# Fitting a nanobody to a surface of rings and charges

A protein surface that mixes aromatic rings, aliphatic side chains and charged groups poses an awkward chemical problem. A binder gains by covering the greasy parts, but every polar group it buries along the way loses its water and needs a new partner. The target here, a YkgJ family cysteine cluster protein from Aminithiophilus ramosus, presents such a mixture to a nanobody of 118 residues.

Target sequence: MDGPKSDKPWWWTGLKFECLGCGRCCRGEPGAIWFTEEEERMLAARIASNLEEFRRRYVTGRYGRPSIVEKANGECRLLDGATGRCTVYGLRPLQCRLFPFWPSLLASPRAWMEESRRCPGMNQGKEHSGEEIAALL

Starting nanobody sequence: QVQLVETGGGLVQAGGSLRLSCATSGFISYIDLVGWYRQAPGKERELVASILGRDGTSYADSVKGRFTISRDNAKNTISLEMNSLKPDDTAVYYCNIMSFGRYGGNNWGQGTQVTVSS

The predicted pose of the binder on its target:
Amino acid sequence: MDGPKSDKPWWWTGLKFECLGCGRCCRGEPGAIWFTEEEERMLAARIASNLEEFRRRYVTGRYGRPSIVEKANGECRLLDGATGRCTVYGLRPLQCRLFPFWPSLLASPRAWMEESRRCPGMNQGKEHSGEEIAALL
Amino acid sequence: QVQLVETGGGLVQAGGSLRLSCATSGFISYIDLVGWYRQAPGKERELVASILGRDGTSYADSVKGRFTISRDNAKNTISLEMNSLKPDDTAVYYCNIMSFGRYGGNNWGQGTQVTVSS
Repeated sequence: MDGPKSDKPWWWTGLKFECLGCGRCCRGEPGAIWFTEEEERMLAARIASNLEEFRRRYVTGRYGRPSIVEKANGECRLLDGATGRCTVYGLRPLQCRLFPFWPSLLASPRAWMEESRRCPGMNQGKEHSGEEIAALL
Repeated sequence: QVQLVETGGGLVQAGGSLRLSCATSGFISYIDLVGWYRQAPGKERELVASILGRDGTSYADSVKGRFTISRDNAKNTISLEMNSLKPDDTAVYYCNIMSFGRYGGNNWGQGTQVTVSS
């Protein structure tokens, strides 16, 4: 009989997070920032004259799907480097909206802890239950 | 690294159907790009179908209307339903998950053979 040990993930008891608007997660090497067709339409309407201009200025291919391009310095093209704020915060693609609850960061306590050194909003703020986190995945 | 195991391949006559399944060792998230690729002998691996997000499916022109990709995150599985199979669909089919983030990666299964006889 399974005792108190569970096959639940290490984060089942919950994790704290609140976004402090620091922009640090938009720096580094995410590899790809994919977006859906609906997200593309919303972004293009916000920051471009039309879809073709949006694709030309902001989009590159990553593994067969469109992705937001990076600046030469490796930062997300949509990060305002002077303020550290995302220029489209309310319209961020799903990956960005779900940060830090990514499979890669949730893979181990170590992965979570290492990212928390970069993101000051991790381990503080709202408690997200294991059930809430599982639903995001 | 996420481990991927494809099943469901085999020999089928033209016009037949197969359902491929890919079991994963880790959680599949809607931020992951998941897909099926295939490689015939002497050819490069090509994308067959992919899913991004909850409903962003994409298909190669050669399989549109015949193949359906799906995912079941609760079961950690990705499926490819293949109908109206043609000899040109003969290939090794690979499941693929591309996970975003510092600890993510490009993960491939070992493949499952699909052979369509005329």

All structures and binding changes described here come from computation, and none has been checked by experiment. Residues are numbered sequentially along each chain, without an antibody numbering scheme. Each round is compared with the reference, meaning the best design so far. At first that is the starting nanobody, which cannot be placed reliably on the target.

## Across the three binding loops

Round 1 pairs Ser58Lys in CDR2 with Gly105Asp in CDR3, and the variant is predicted to be about as good a binder as the reference. Neither design settles into a trustworthy position, so the new charges have no identifiable partners. The reference stays.

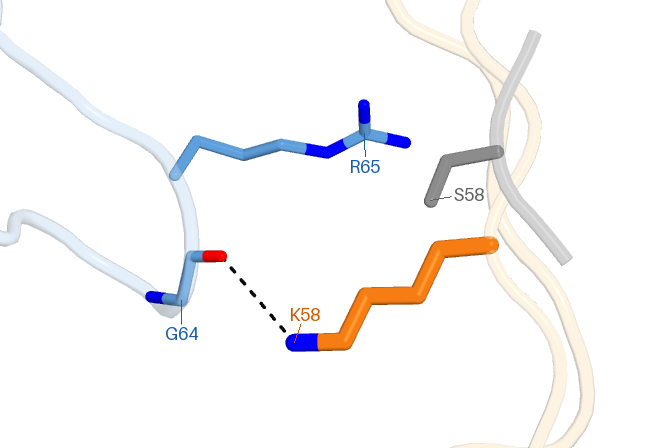
Ser58Lys is shown with target Gly64 and Arg65, with the old side chain in gray, the new one in orange and target residues in blue. Throughout, dashed lines are the polar contacts of just the one model drawn; only those that persist from model to model count as bonds in the text.

If Phe27Trp and Gly104Asp go ahead in round 2, the reference is expected to be roughly matched. This variant can be placed: its Trp27, in CDR1, rests against target Pro103 and Leu137, while its Asp104 grazes target Tyr63. Those contacts bring no clear advantage, and neither substitution is kept.

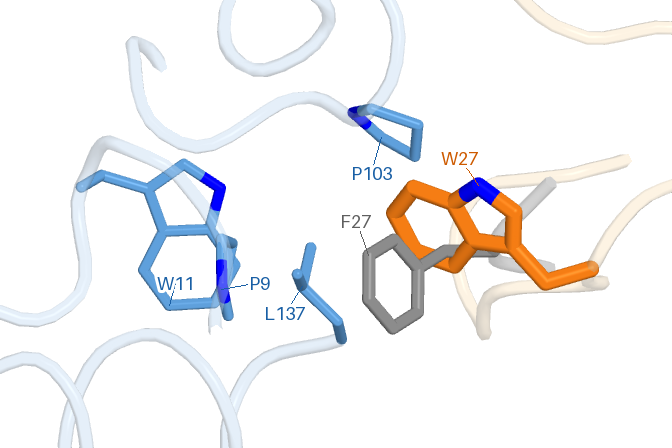
Phe27Trp is shown with target Pro9, Trp11, Pro103 and Leu137.

Think of round 3, Leu33Ala in CDR1 with Gly101Ser in CDR3, as a predicted downgrade to binding. Trimming leucine removes hydrophobic surface and replacing glycine restricts the backbone, but without a dependable structure either explanation is a guess. Both are dropped.

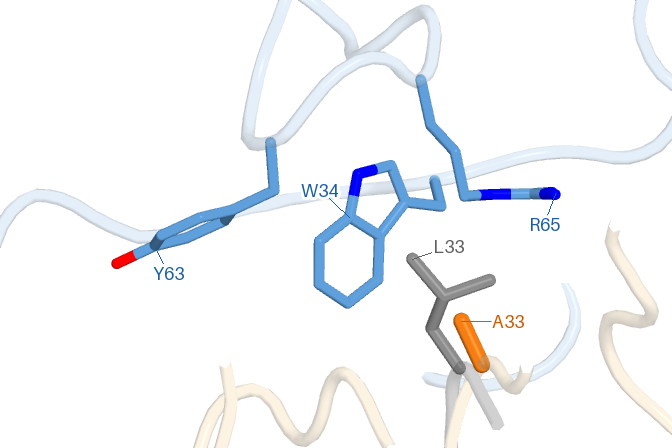
Leu33Ala is shown with target Trp34, Tyr63 and Arg65.

In round 4, Leu33Phe and Leu52Met are predicted to make the nanobody a less potent binder than the reference. Both keep their positions hydrophobic, which suggests that shape matters, though no reliable contacts show how. The leucines stay.

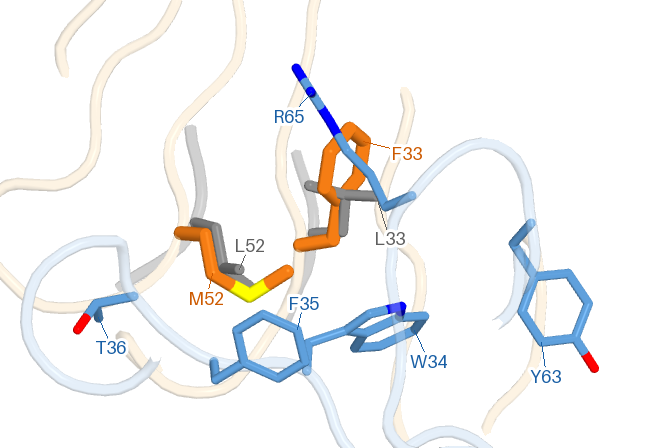
Leu52Met and Leu33Phe are shown with target Trp34, Phe35, Thr36, Tyr63 and Arg65.

Round 5 brings Arg54Lys and Gly56His to CDR2, and the computed call is weaker binding. One preserves a positive charge, while the other adds a ring where there was no side chain. The complex is too uncertain to explain the loss, and the pair is discarded.

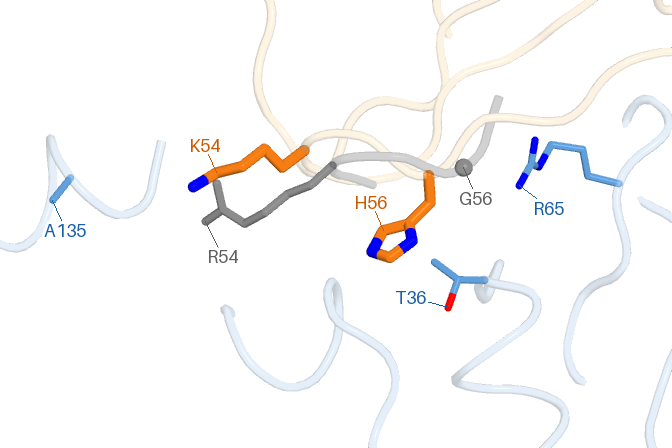
Gly56His and Arg54Lys are shown with target Thr36, Arg65 and Ala135.

For Ile51Val in round 6, the predicted change in binding is essentially none. The valine, one carbon smaller, sits in CDR2 and only brushes target Arg65, so it probably contributes little directly. The starting design remains the reference.

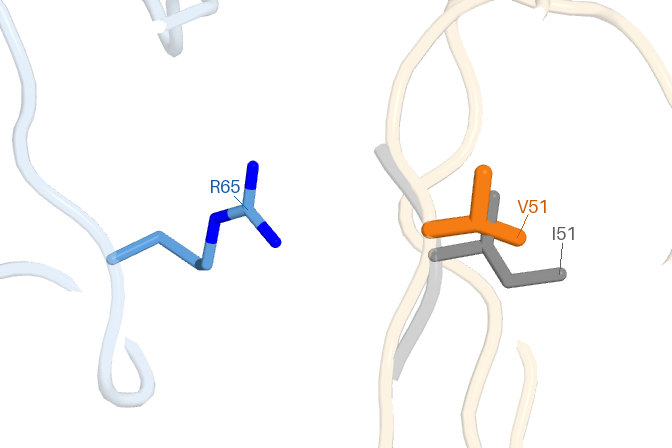
Ile51Val is shown with target Arg65.

## Around target Trp34 and Tyr63

Round 7 makes one substitution in CDR3, Met98Ile, and the variant is predicted to be a better binder than the reference. Where the methionine had no reliable placement, the isoleucine lies against target Trp34 and Tyr63. A branched, less flexible hydrocarbon plausibly pays a smaller price for settling onto these rings. Met98Ile joins the reference.

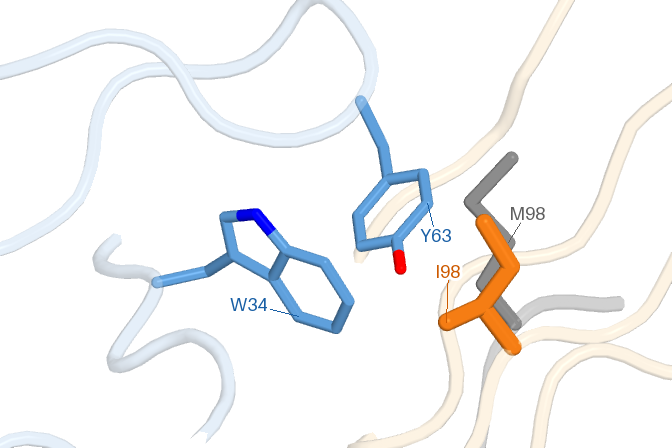
Met98Ile is shown with target Trp34 and Tyr63.

With Leu33Met and Leu52Trp in round 8, the new reference is expected to be about equalled. The methionine touches target Trp34 and Arg65, just as leucine does. At binder position 52, tryptophan extends the contact from target Trp34 to Phe35, Thr36 and Arg65. Meanwhile, binder Arg102 loses both a salt bridge to target Glu115 and an unfavorable approach to target Arg118. The gains and losses may cancel, and neither substitution is adopted.

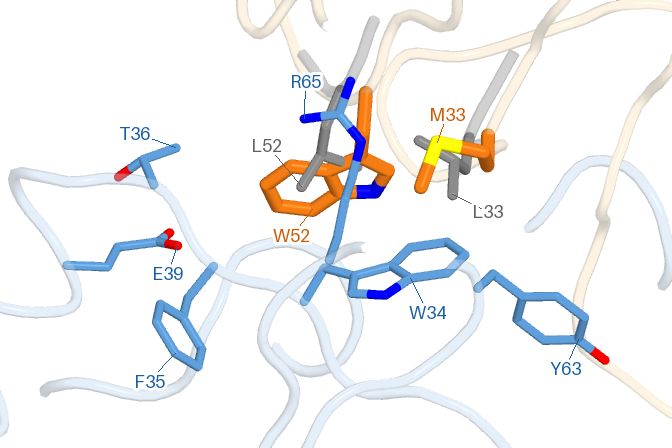
Leu52Trp and Leu33Met are shown with target Trp34, Phe35, Thr36, Glu39, Tyr63 and Arg65.

## Around target Gln95, Trp102 and Leu137

Consider round 9, Phe27Tyr with Ile31Phe in CDR1, neutral for predicted binding. The tyrosine retains contact with target Leu137 and adds Trp11 and Pro103. The new phenylalanine stays on target Gln95 and Trp102 but trades Leu94 and Pro103 for Leu98. Elsewhere, binder Tyr103 gains a hydrogen bond to target Glu114, and binder Ser29 leaves target Leu137. The extra bulk seems only to redistribute contacts, and the reference stands.

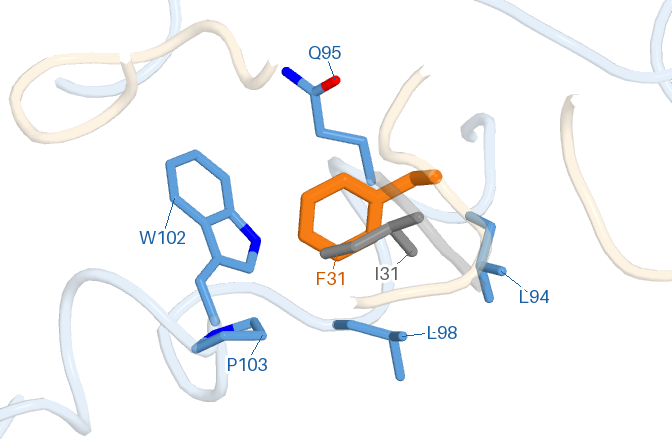
Ile31Phe is shown with target Leu94, Gln95, Leu98, Trp102 and Pro103.

Tyr30Asn and Gly101Asp, in round 10, are predicted to leave the nanobody about equally potent. The old residues hardly reach the target, whereas the asparagine hydrogen bonds to the backbone of target Leu137 and the aspartate to target Ser104. In exchange, binder Ser29 loses its packing on target Leu137, binder Ser50 its backbone hydrogen bond to target Arg65, and binder Arg102 its salt bridge. New polar contacts apparently just offset old ones, so the pair is left behind.

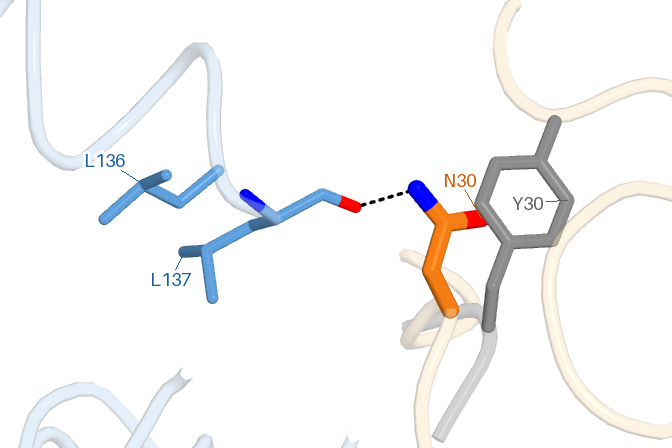
Tyr30Asn is shown with target Leu136 and Leu137.

Round 11 combines Leu52Arg in CDR2 with Phe100Pro in CDR3, and the computed verdict is improved binding. Arginine preserves the leucine's packing on target Trp34 and adds a hydrogen bond to target Gln95, a job suited to its long stem and polar tip. Of the phenylalanine's contacts with target Ala32, Trp34, Gln95 and Trp102, proline keeps only Gln95, but its backbone bonds to target Ser104.

Binder Leu33 also reaches target Tyr63, while binder Ile31 leaves target Leu94 and binder Arg102 loses its salt bridge. The new hydrogen bonds or a stiffer CDR3 could explain the gain, and both substitutions are carried forward.

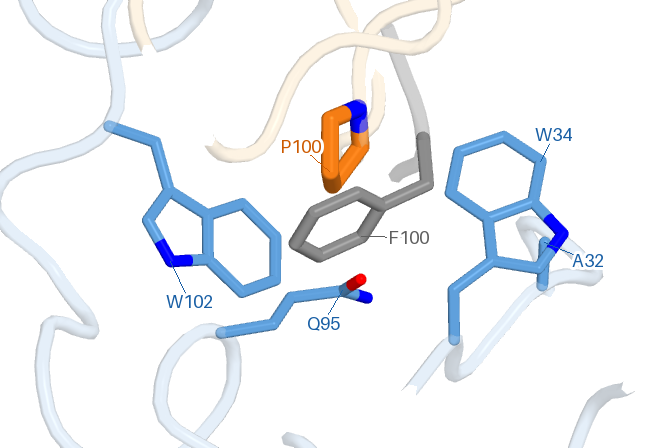
Phe100Pro is shown with target Ala32, Trp34, Gln95 and Trp102.

## CDR3, CDR1 and the region near target Ser104

For Ile98Pro with Gly104Asp in round 12, the predicted change in binding is a large decrease. In the reference, the isoleucine covers target Trp34 and Tyr63 and the glycine skims target Ser104, but the variant can no longer be placed with confidence. Proline may disturb both that packing and the local backbone, although the aspartate could share the blame. Both are rejected.

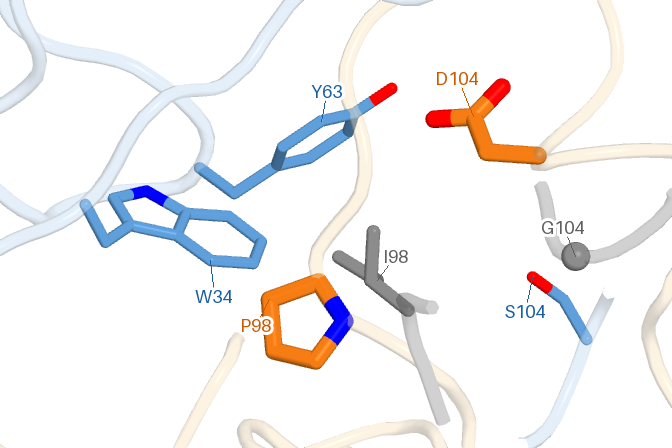
Ile98Pro and Gly104Asp are shown with target Trp34, Tyr63 and Ser104, with the variant laid onto the earlier design's pose.

The round 13 variant, carrying Ile31Pro and Tyr103Phe, is modelled as a better binder than the reference. Proline holds on to target Gln95 and Trp102 while releasing Pro103. The tyrosine lay against target Glu114, and phenylalanine, lacking the hydroxyl, also reaches target Leu105 and Glu115.

Nearby contacts shift too. Binder Tyr30 gains target Leu94 and Leu98, and binder Ser29 trades target Pro103 for a hydrogen bond to the backbone of target Leu137. Binder Phe27 and Leu33 lose target Trp11 and Tyr63, respectively. A better-shaped CDR1 and a more hydrophobic ring in CDR3 are both plausible causes, and the pair enters the reference.

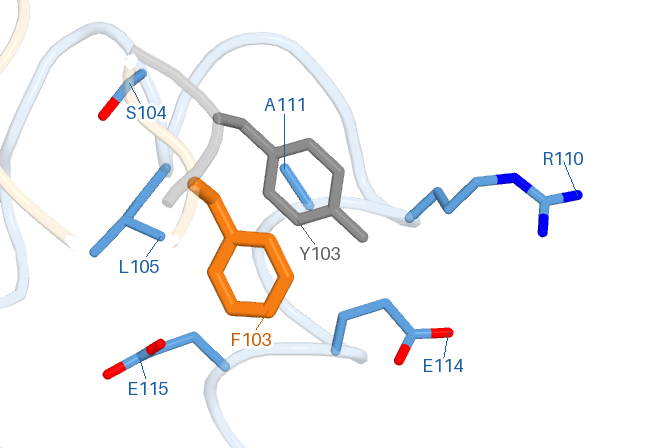
Tyr103Phe is shown with target Ser104, Leu105, Arg110, Ala111, Glu114 and Glu115.

If Ser29Ala and Ser99Arg go ahead in round 14, the reference is expected to be outperformed. Alanine replaces the serine's hydrogen bond to target Leu137 with simple packing. At binder position 99, serine only grazed target Ser104, whereas arginine lies along target Pro103 and Ser104, with no salt bridge in evidence. Binder Pro100 loses target Gln95, but the added packing may outweigh the losses. Both substitutions are kept.

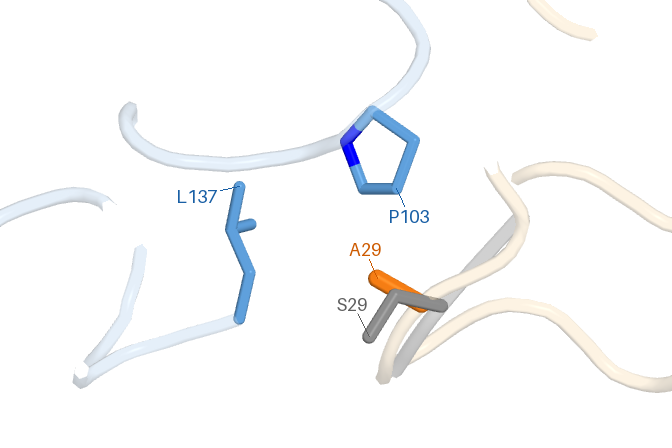
Ser29Ala is shown with target Pro103 and Leu137.

## Between target Arg65 and Gln95

Think of Tyr30Thr with Leu33Trp, in round 15, as a large downgrade to predicted binding. Binder position 30 abandons target Leu94, Gln95 and Leu98 for Leu137, and binder position 33 leaves target Trp34 and Arg65 for Gln95. The whole nanobody shifts: its Ala29 and Pro31 lose their contacts, and its framework residues Tyr37, Arg45 and Leu47 meet target Tyr63. Removing one ring, wedging in another, or both may spoil the fit of CDR1. The reference is retained.

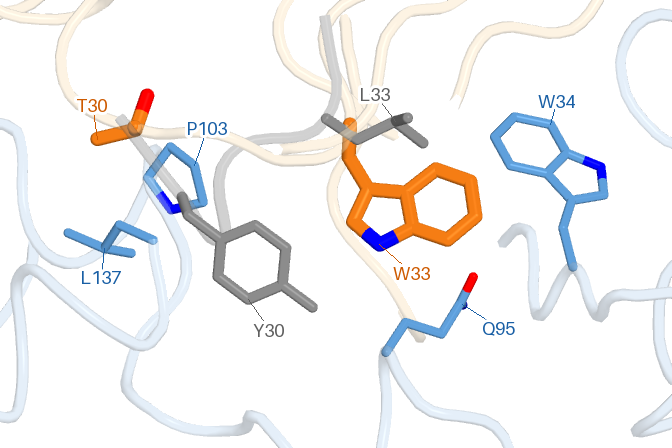
Leu33Trp and Tyr30Thr are shown with target Trp34, Gln95, Pro103 and Leu137, with the old binder laid onto the new pose.

Ser58Tyr, in round 16, is predicted to leave binding about as strong as before. Serine and tyrosine alike make only glancing contact with target Arg65, which suggests that this CDR2 position is peripheral. The serine stays.

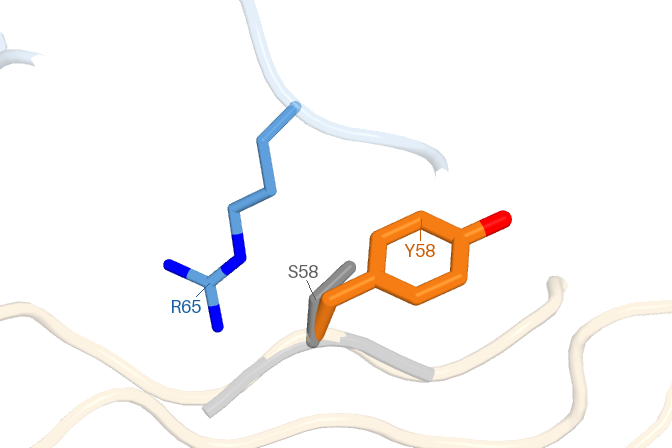
Ser58Tyr is shown with target Arg65.

Round 17 tries Pro31Val, and the computed call is much weaker binding. Proline sits against target Gln95 and Trp102, while the valine variant has no dependable placement. Isoleucine and phenylalanine were both accommodated here in earlier designs, so a simple lack of room is unlikely. The loop in its present form may instead depend on proline's constrained backbone. The proline stays.

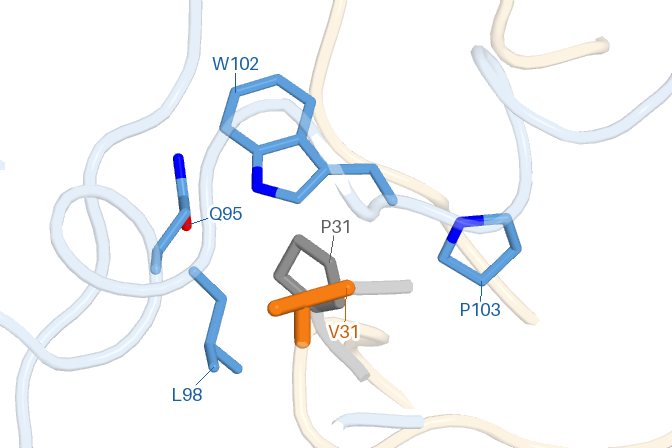
Pro31Val is shown with target Gln95, Leu98, Trp102 and Pro103.

## The whole interface

The best design is the one from round 14, carrying Ser29Ala, Ile31Pro, Leu52Arg, Met98Ile, Ser99Arg, Phe100Pro and Tyr103Phe. It is predicted to bind far better than the starting nanobody, and its interface is modelled with confidence.

Final nanobody sequence: QVQLVETGGGLVQAGGSLRLSCATSGFIAYPDLVGWYRQAPGKERELVASIRGRDGTSYADSVKGRFTISRDNAKNTISLEMNSLKPDDTAVYYCNIIRPGRFGGNNWGQGTQVTVSS

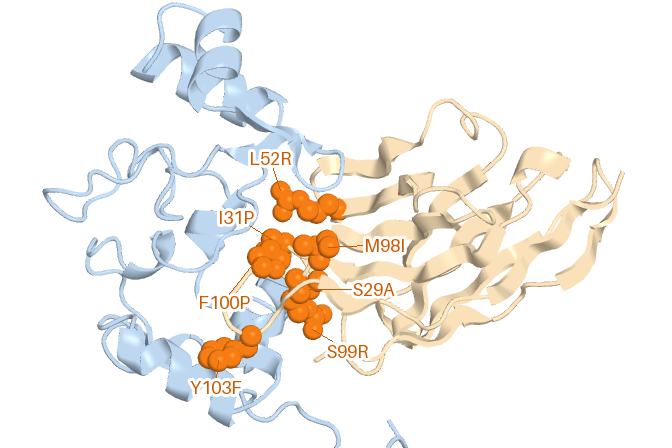
The whole final complex is shown with the target in pale blue, the binder in pale orange and the side chains that differ from the start as orange spheres.

The predictions favor moderately sized hydrophobic side chains around target Trp34, supplied by binder Leu33, Ile98 and Pro100. Of these, Ile98 has the clearest support because it was introduced alone. In CDR1 they favor proline at position 31, also tested alone, against target Gln95 and Trp102. Beside it, binder Tyr30 covers target Leu94 and Leu98, while binder Phe27 and Ala29 meet target Leu137.

Where the surface turns polar, the favored design uses long side chains, though the evidence comes from paired substitutions. Binder Arg52 lies on target Trp34 and hydrogen bonds to target Gln95, and binder Arg99 covers target Pro103 and Ser104. Binder Phe103 supplies a nonpolar ring against target Leu105, Ala111 and Glu114. Binder Arg102 forms salt bridges with target Glu29 and Glu115 in the final model, although the latter comes and goes without tracking the outcome.

The predictions argue against valine at binder position 31, and against the pairs that put proline at 98 or alanine or an aromatic ring at 33. They give no reward for bulk at the peripheral position 58, and extra contacts are no assurance of a gain when they displace existing ones.